# Minibinder mutations against a Penicillium sulfotransferase domain-containing protein

The target is a sulfotransferase domain-containing protein from Penicillium.

Target sequence: MRYWRNDYPRIILKEVDFLRENFPNVPPAHVYIVLYRNFQDKEKPITEISQVFYTLDDANDLVMTIFKEHFLLWFMQSSEFENWVRGPGLPQVNPSYKHVVNWNLHPRDGTLLLQAREEMMPGVMDLLGSVEVLYHVIQGL

Starting binder: NRRARLLRRLAELSQERADAKGGFRAQVAEVRANLSGGEAEARIAEILEDALDWRRKNYRKLEKVLRKLRQ

In silico complex, binder last:
Amino acid sequence: MRYWRNDYPRIILKEVDFLRENFPNVPPAHVYIVLYRNFQDKEKPITEISQVFYTLDDANDLVMTIFKEHFLLWFMQSSEFENWVRGPGLPQVNPSYKHVVNWNLHPRDGTLLLQAREEMMPGVMDLLGSVEVLYHVIQGL
Amino acid sequence: NRRARLLRRLAELSQERADAKGGFRAQVAEVRANLSGGEAEARIAEILEDALDWRRKNYRKLEKVLRKLRQ
């Protein structure tokens, strides 16, 4: 029961009901949403949907493209793997001026998450941005 | 070439960032050597605020270089 129906003019309800009866719902679909966030400038934070795909591989590839383009400094460290950590942990080596990448592939859908973190002060590891794929089933009925 | 110059500039800004972190770490160490309790924690919070402001300004320079590298 839609508790709000009596709060709308009947002409609107009739038009909505007509559309429901004459435009049947399509089967559920899914999408992969690429979300880019950048908090390095607190005065100009960025949160944006960069693209939406039907294909996981295309979404994960765009995550890697965007991450390299916006967080290139995280690729310039001398250590090959010490600052790249699967999951939310910290590297075993503690280079206090180094940059950390936390990464994960979601086990149920294979979606990629990359997070750029930085320790500016001893013991203070900030999340400065991320690029990730969000899996979303379009609920249509 | 232009790309090589931009990458050198990025490396310079990265080195400035490393030097700043060392400076802030030294300031925290000085506070912990000379102060304790709430007074120390208040001073460290001020140093953190300064470090975050410094990082924001450094990032604005970095972003200019990064935009040119994306072109």

None of these binders has been made or assayed, so every structure and binding effect is a prediction.

## Arg70Tyr

Problem: How does the binder respond to Arg70Tyr in helix 2?

Solution: The mutation is predicted to be very harmful. Arg70 lies against target Glu69 and hydrogen-bonds to its backbone, whereas the mutant cannot be placed reliably. A rigid, neutral ring probably suits this acidic spot poorly.

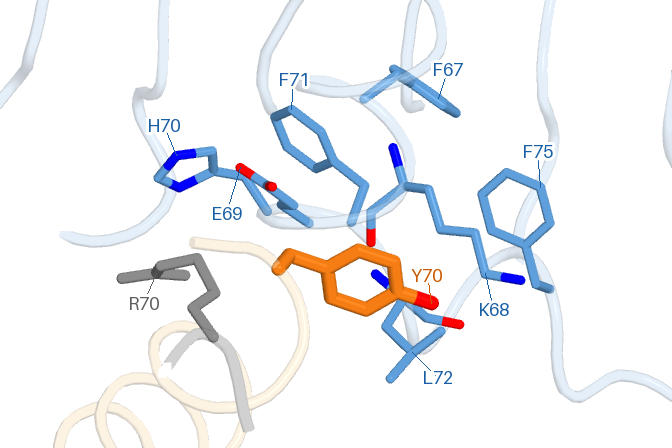
Arg70Tyr overlaid on the earlier pose near target Glu69, with the old side chain gray, the new one orange and target residues blue. Here and below, any dashes link polar atoms that lie close in one sampled model; only those that persist from model to model count as bonds in the text.

## Lys21Arg

Problem: What does Lys21Arg in helix 1 do?

Solution: It is predicted to be harmless, without improving on the current lead. Lysine forms a salt bridge with target Glu118 and a hydrogen bond to Tyr97's backbone. Arginine instead pairs with Glu119 and bonds to the Pro95 and Glu119 backbones, apparently an even trade.

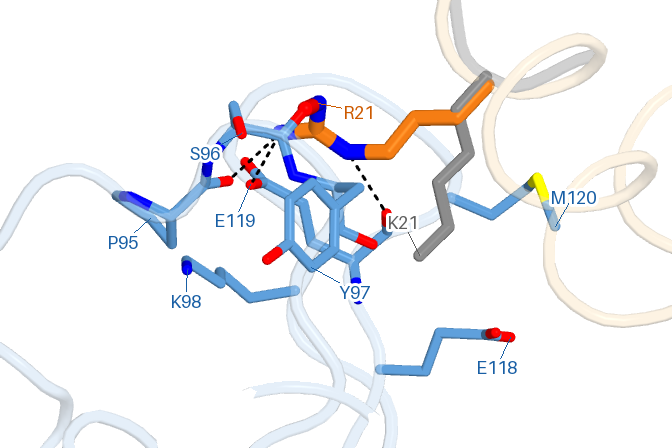
Lys21Arg beside target Pro95, Tyr97, Glu118 and Glu119.

## Lys21Asn

Problem: How does Lys21Asn compare?

Solution: This mutant underperforms in silico, and its placement is uncertain. Short, neutral asparagine cannot reproduce lysine's salt bridge to target Glu118, which may explain the decline.

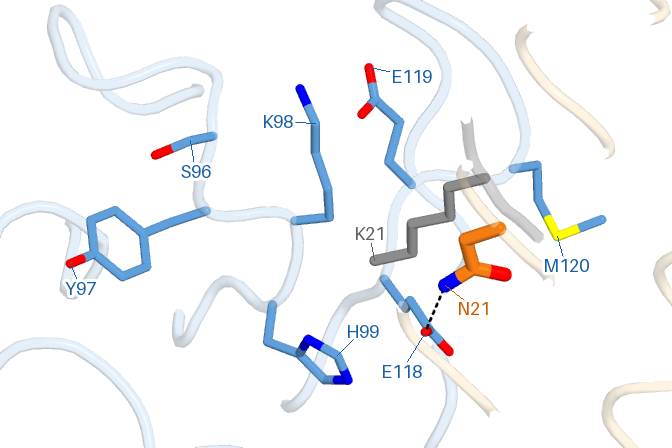
Lys21Asn near target Tyr97, Glu118 and Met120.

## Leu52Val and Arg70Met

Problem: What follows from combining Leu52Val and Arg70Met in helix 2?

Solution: The pair underperforms badly in silico, yielding no dependable complex. Leu52 only grazes target Lys42 and Asp126, while Arg70 bonds to Glu69's backbone. Losing arginine is a plausible cause, but valine also favors helices less than leucine, and neither mutation is isolated.

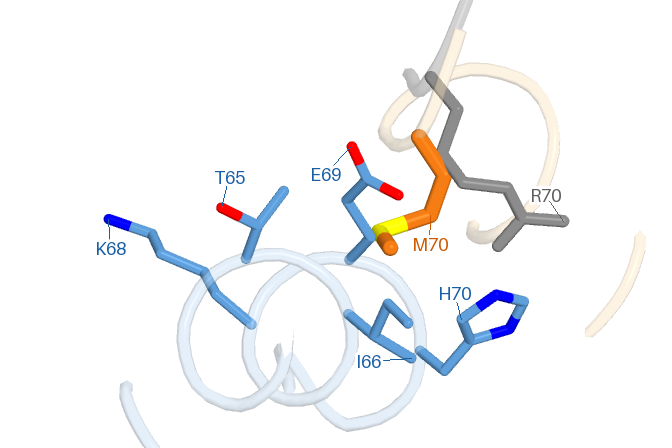
Arg70Met overlaid on the earlier pose near target Glu69 and His70.

## Arg25Phe

Problem: What is the effect of Arg25Phe in helix 1?

Solution: It is predicted to be helpful and enters the current lead. Arginine touches only target Pro122; phenylalanine also covers Glu119 and Met121, and binder Val28 now reaches Pro122. The ring seems well matched to this loop's nonpolar surface.

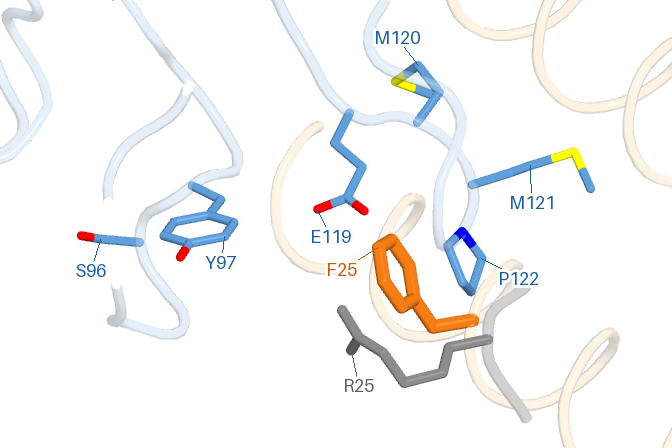
Arg25Phe beside target Glu119, Met121 and Pro122.

## Tyr59His

Problem: How does Tyr59His in helix 2 fare?

Solution: It underperforms the current lead by a wide margin in silico. Tyrosine hydrogen-bonds to target Asn38 and rests on Gln40 and Asp41. Histidine, perhaps too short, engages only Gln40, with a hydrogen bond. Binder Phe24 also loses contact with target Met120.

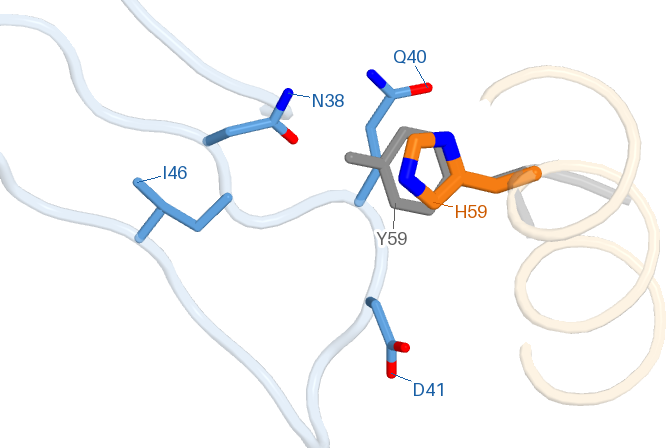
Tyr59His beside target Asn38, Gln40 and Asp41.

## Phe25Glu

Problem: What happens with Phe25Glu?

Solution: The prediction is that it is severely harmful. Phenylalanine covers target Glu119, Met121 and Pro122, while the mutant has no trustworthy pose. Glutamate probably sacrifices nonpolar packing and repels Glu119.

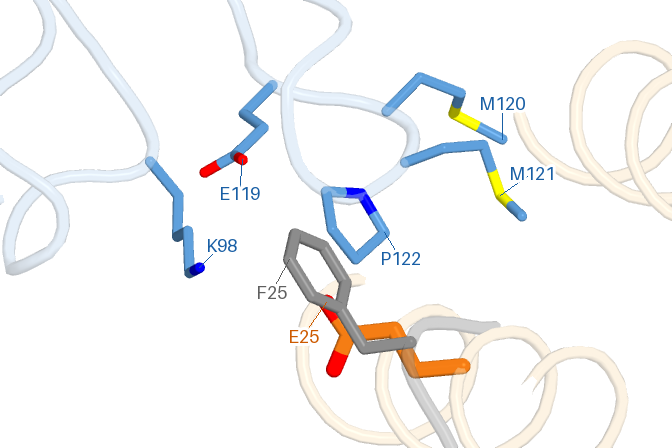
Phe25Glu near target Glu119, Met121 and Pro122.

## Leu48Asp

Problem: What does Leu48Asp in helix 2 change?

Solution: The mutant outperforms in silico and becomes the current lead. Both side chains touch target Met121, so local contacts do not explain the gain. Elsewhere, binder Lys21 shifts its salt bridge from target Glu118 to Glu119, and binder Ala18 meets target Lys98.

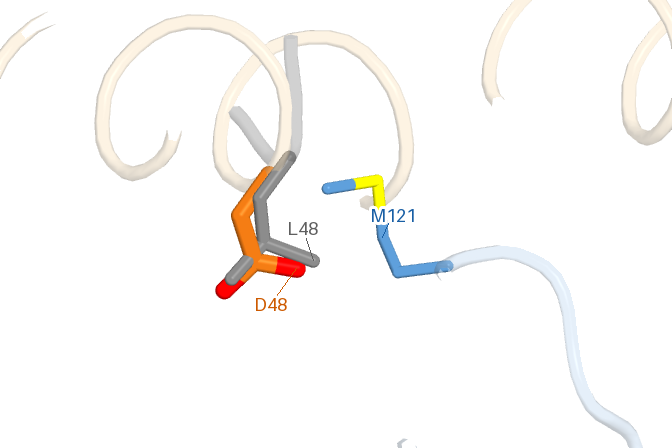
Leu48Asp beside target Met121.

## Asp48Pro

Problem: How does Asp48Pro compare?

Solution: It is predicted to be highly harmful. Aspartate rests against target Met121, but the mutant's position is unresolved. Proline lacks the backbone hydrogen needed for helical bonding and likely distorts helix 2.

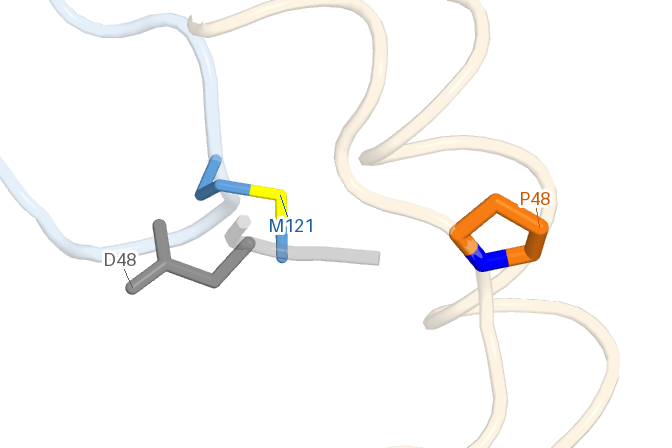
Asp48Pro overlaid on the earlier pose near target Met121.

## Ser14Ala

Problem: What does Ser14Ala in helix 1 do?

Solution: It is predicted to be harmless, and the current lead stands. Serine sits against target Leu73, which alanine merely brushes. The hydroxyl appears to contribute little.

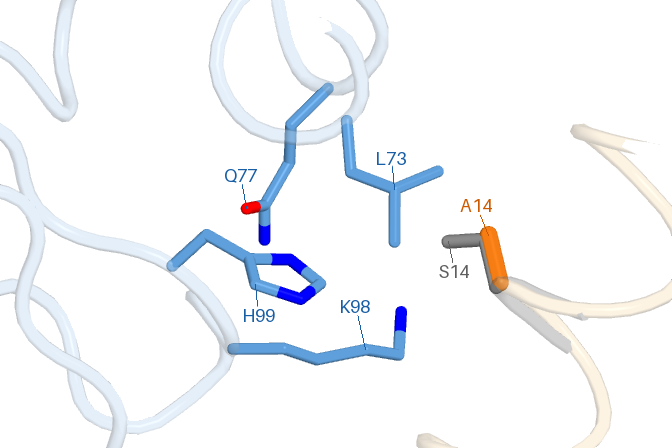
Ser14Ala near target Leu73 and Lys98.

## Lys21Leu

Problem: How does the binder respond to Lys21Leu?

Solution: It underperforms sharply in silico, with no reliable docking. Lysine now lies along target Glu119 and Met120, forming a salt bridge with Glu119. Leucine cannot supply that pairing, suggesting again that positive charge matters here.

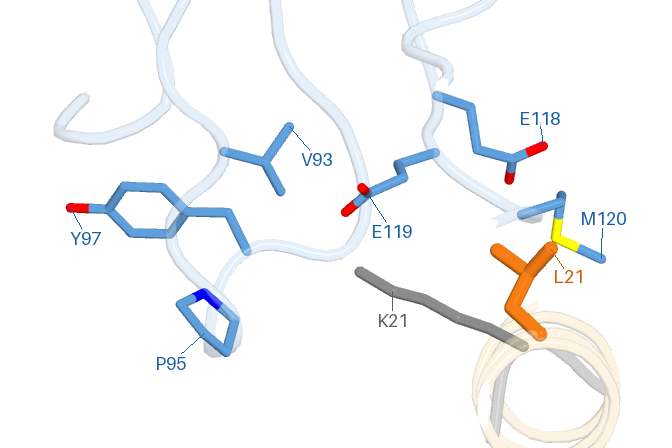
Lys21Leu overlaid on the earlier pose near target Glu119 and Met120.

## Lys21Arg

Problem: What does Lys21Arg do alongside Phe25 and Asp48?

Solution: Here it is predicted to be helpful, and it joins the current lead. Arginine keeps the salt bridge to target Glu119 and the Met120 contact, adding Lys98 packing and hydrogen bonds to the Ser96 and Glu119 backbones. Binder Glu49 also pairs with target Lys42, while binder Ala18 leaves Lys98. Arginine's branched tip may account for the gain, though its earlier neutral result suggests that context matters.

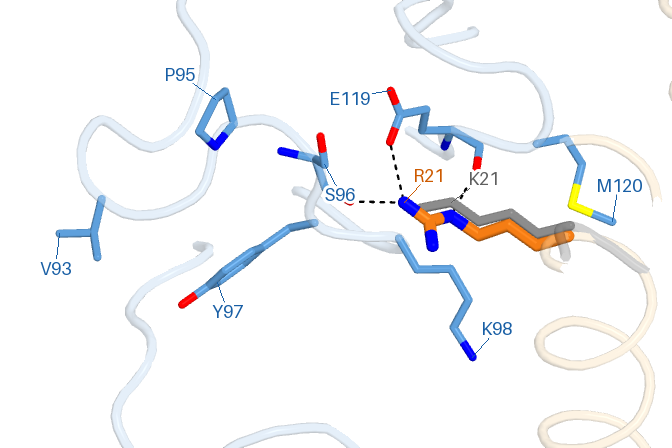
Lys21Arg beside target Ser96, Lys98, Glu119 and Met120.

## Ser14Gly and Tyr59His

Problem: How do Ser14Gly and Tyr59His fare together?

Solution: They are predicted to be harmless but are not kept. Glycine, like serine, only skims target Leu73. Histidine again gives up target Asn38 and Asp41 and bonds to Gln40. The contacts do not explain why this is now tolerated; either Gly14 or the changed lead could be responsible.

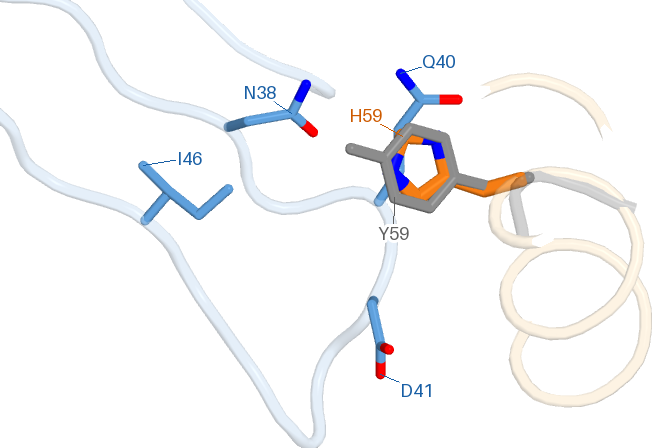
Tyr59His beside target Asn38, Gln40 and Asp41.

## Arg17His and Leu52Tyr

Problem: What comes of Arg17His in helix 1 with Leu52Tyr in helix 2?

Solution: The combination is predicted to be very harmful. His17 replaces a salt bridge to target Glu118 with a hydrogen bond and touches Lys98 and Met120. Tyr52 bonds to the backbone of target Lys42, which leucine scarcely reaches. Binder Glu49 and Arg56 lose their salt bridges to target Lys42 and Glu43, respectively. Lost charge pairs may outweigh the new contacts, though neither mutation can be singled out.

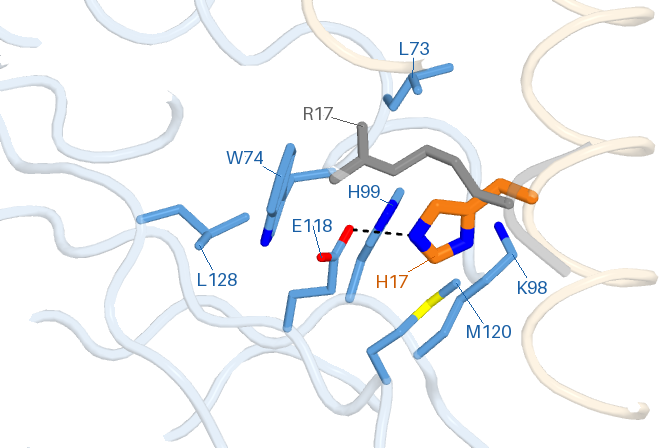
Arg17His near target Lys98, Glu118 and Met120.

## Arg17Leu

Problem: What is the effect of Arg17Leu?

Solution: In silico, the mutant greatly underperforms and finds no convincing pose. Leucine cannot form arginine's salt bridge with target Glu118, so that pairing is probably important.

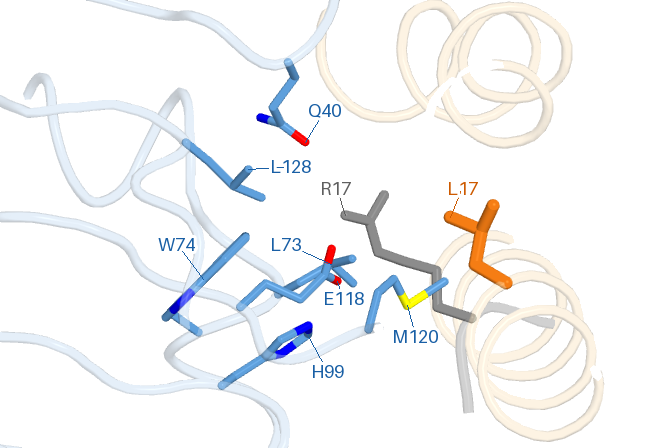
Arg17Leu overlaid on the earlier pose near target Leu73 and Glu118.

## Leu10Val and Arg56Ala

Problem: What follows from Leu10Val in helix 1 with Arg56Ala in helix 2?

Solution: This mutant outperforms in silico and becomes the current lead. Val10 retains target Leu72 and Met76 but loses Leu73. Ala56 retains target Asp41 but gives up the Glu43 salt bridge, while binder Arg17 gains packing against target Glu118. Smaller side chains might let the helices settle better, but the contacts offer no clear explanation, and neither mutation earns individual credit.

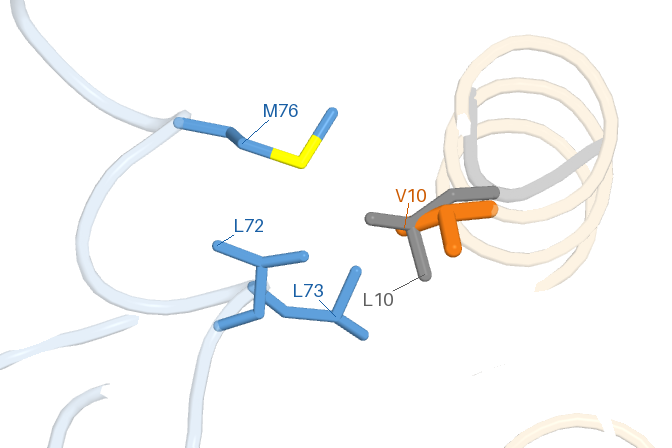
Leu10Val beside target Leu72, Leu73 and Met76.

## What the target wants from a binder

The best design carries Leu10Val, Lys21Arg, Arg25Phe, Leu48Asp and Arg56Ala. It far outperforms the starting binder in silico, with a confidently modelled interface.

Final binder: NRRARLLRRVAELSQERADARGGFFAQVAEVRANLSGGEAEARIAEIDEDALDWRAKNYRKLEKVLRKLRQ

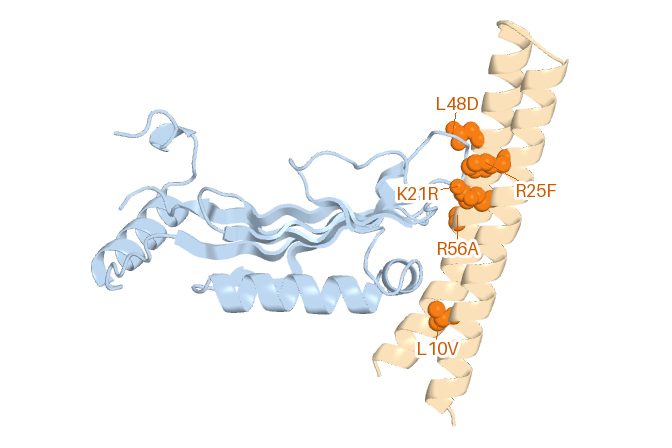
The final complex, with the target pale blue, the binder pale orange and side chains that differ from the start as orange spheres.

The predictions favor long, positive side chains facing the target's acidic residues: binder Arg17 at Glu118, Arg21 at Glu119 and Arg70 at Glu69. Binder Arg55 and Arg60, never varied, pair with target Glu118 and Asp126, and with Asp41 and Glu43, respectively.

They also favor nonpolar cover for the target's Met120–Pro122 loop, supplied by binder Phe25 alongside Phe24, Val28, Ile47, Ala51 and Trp54. Aliphatic binder residues Val10, Leu62 and Leu66 meet the target helix bearing Leu72, Leu73 and Met76. Tyrosine is the safer choice at binder position 59, where it reaches target Asn38. Position 48 favors aspartate, position 14 tolerates alanine, and position 56 accepts alanine alongside Val10.

The predictions argue against uncharged replacements at binder positions 17, 21 and 70, glutamate at 25, and proline at 48.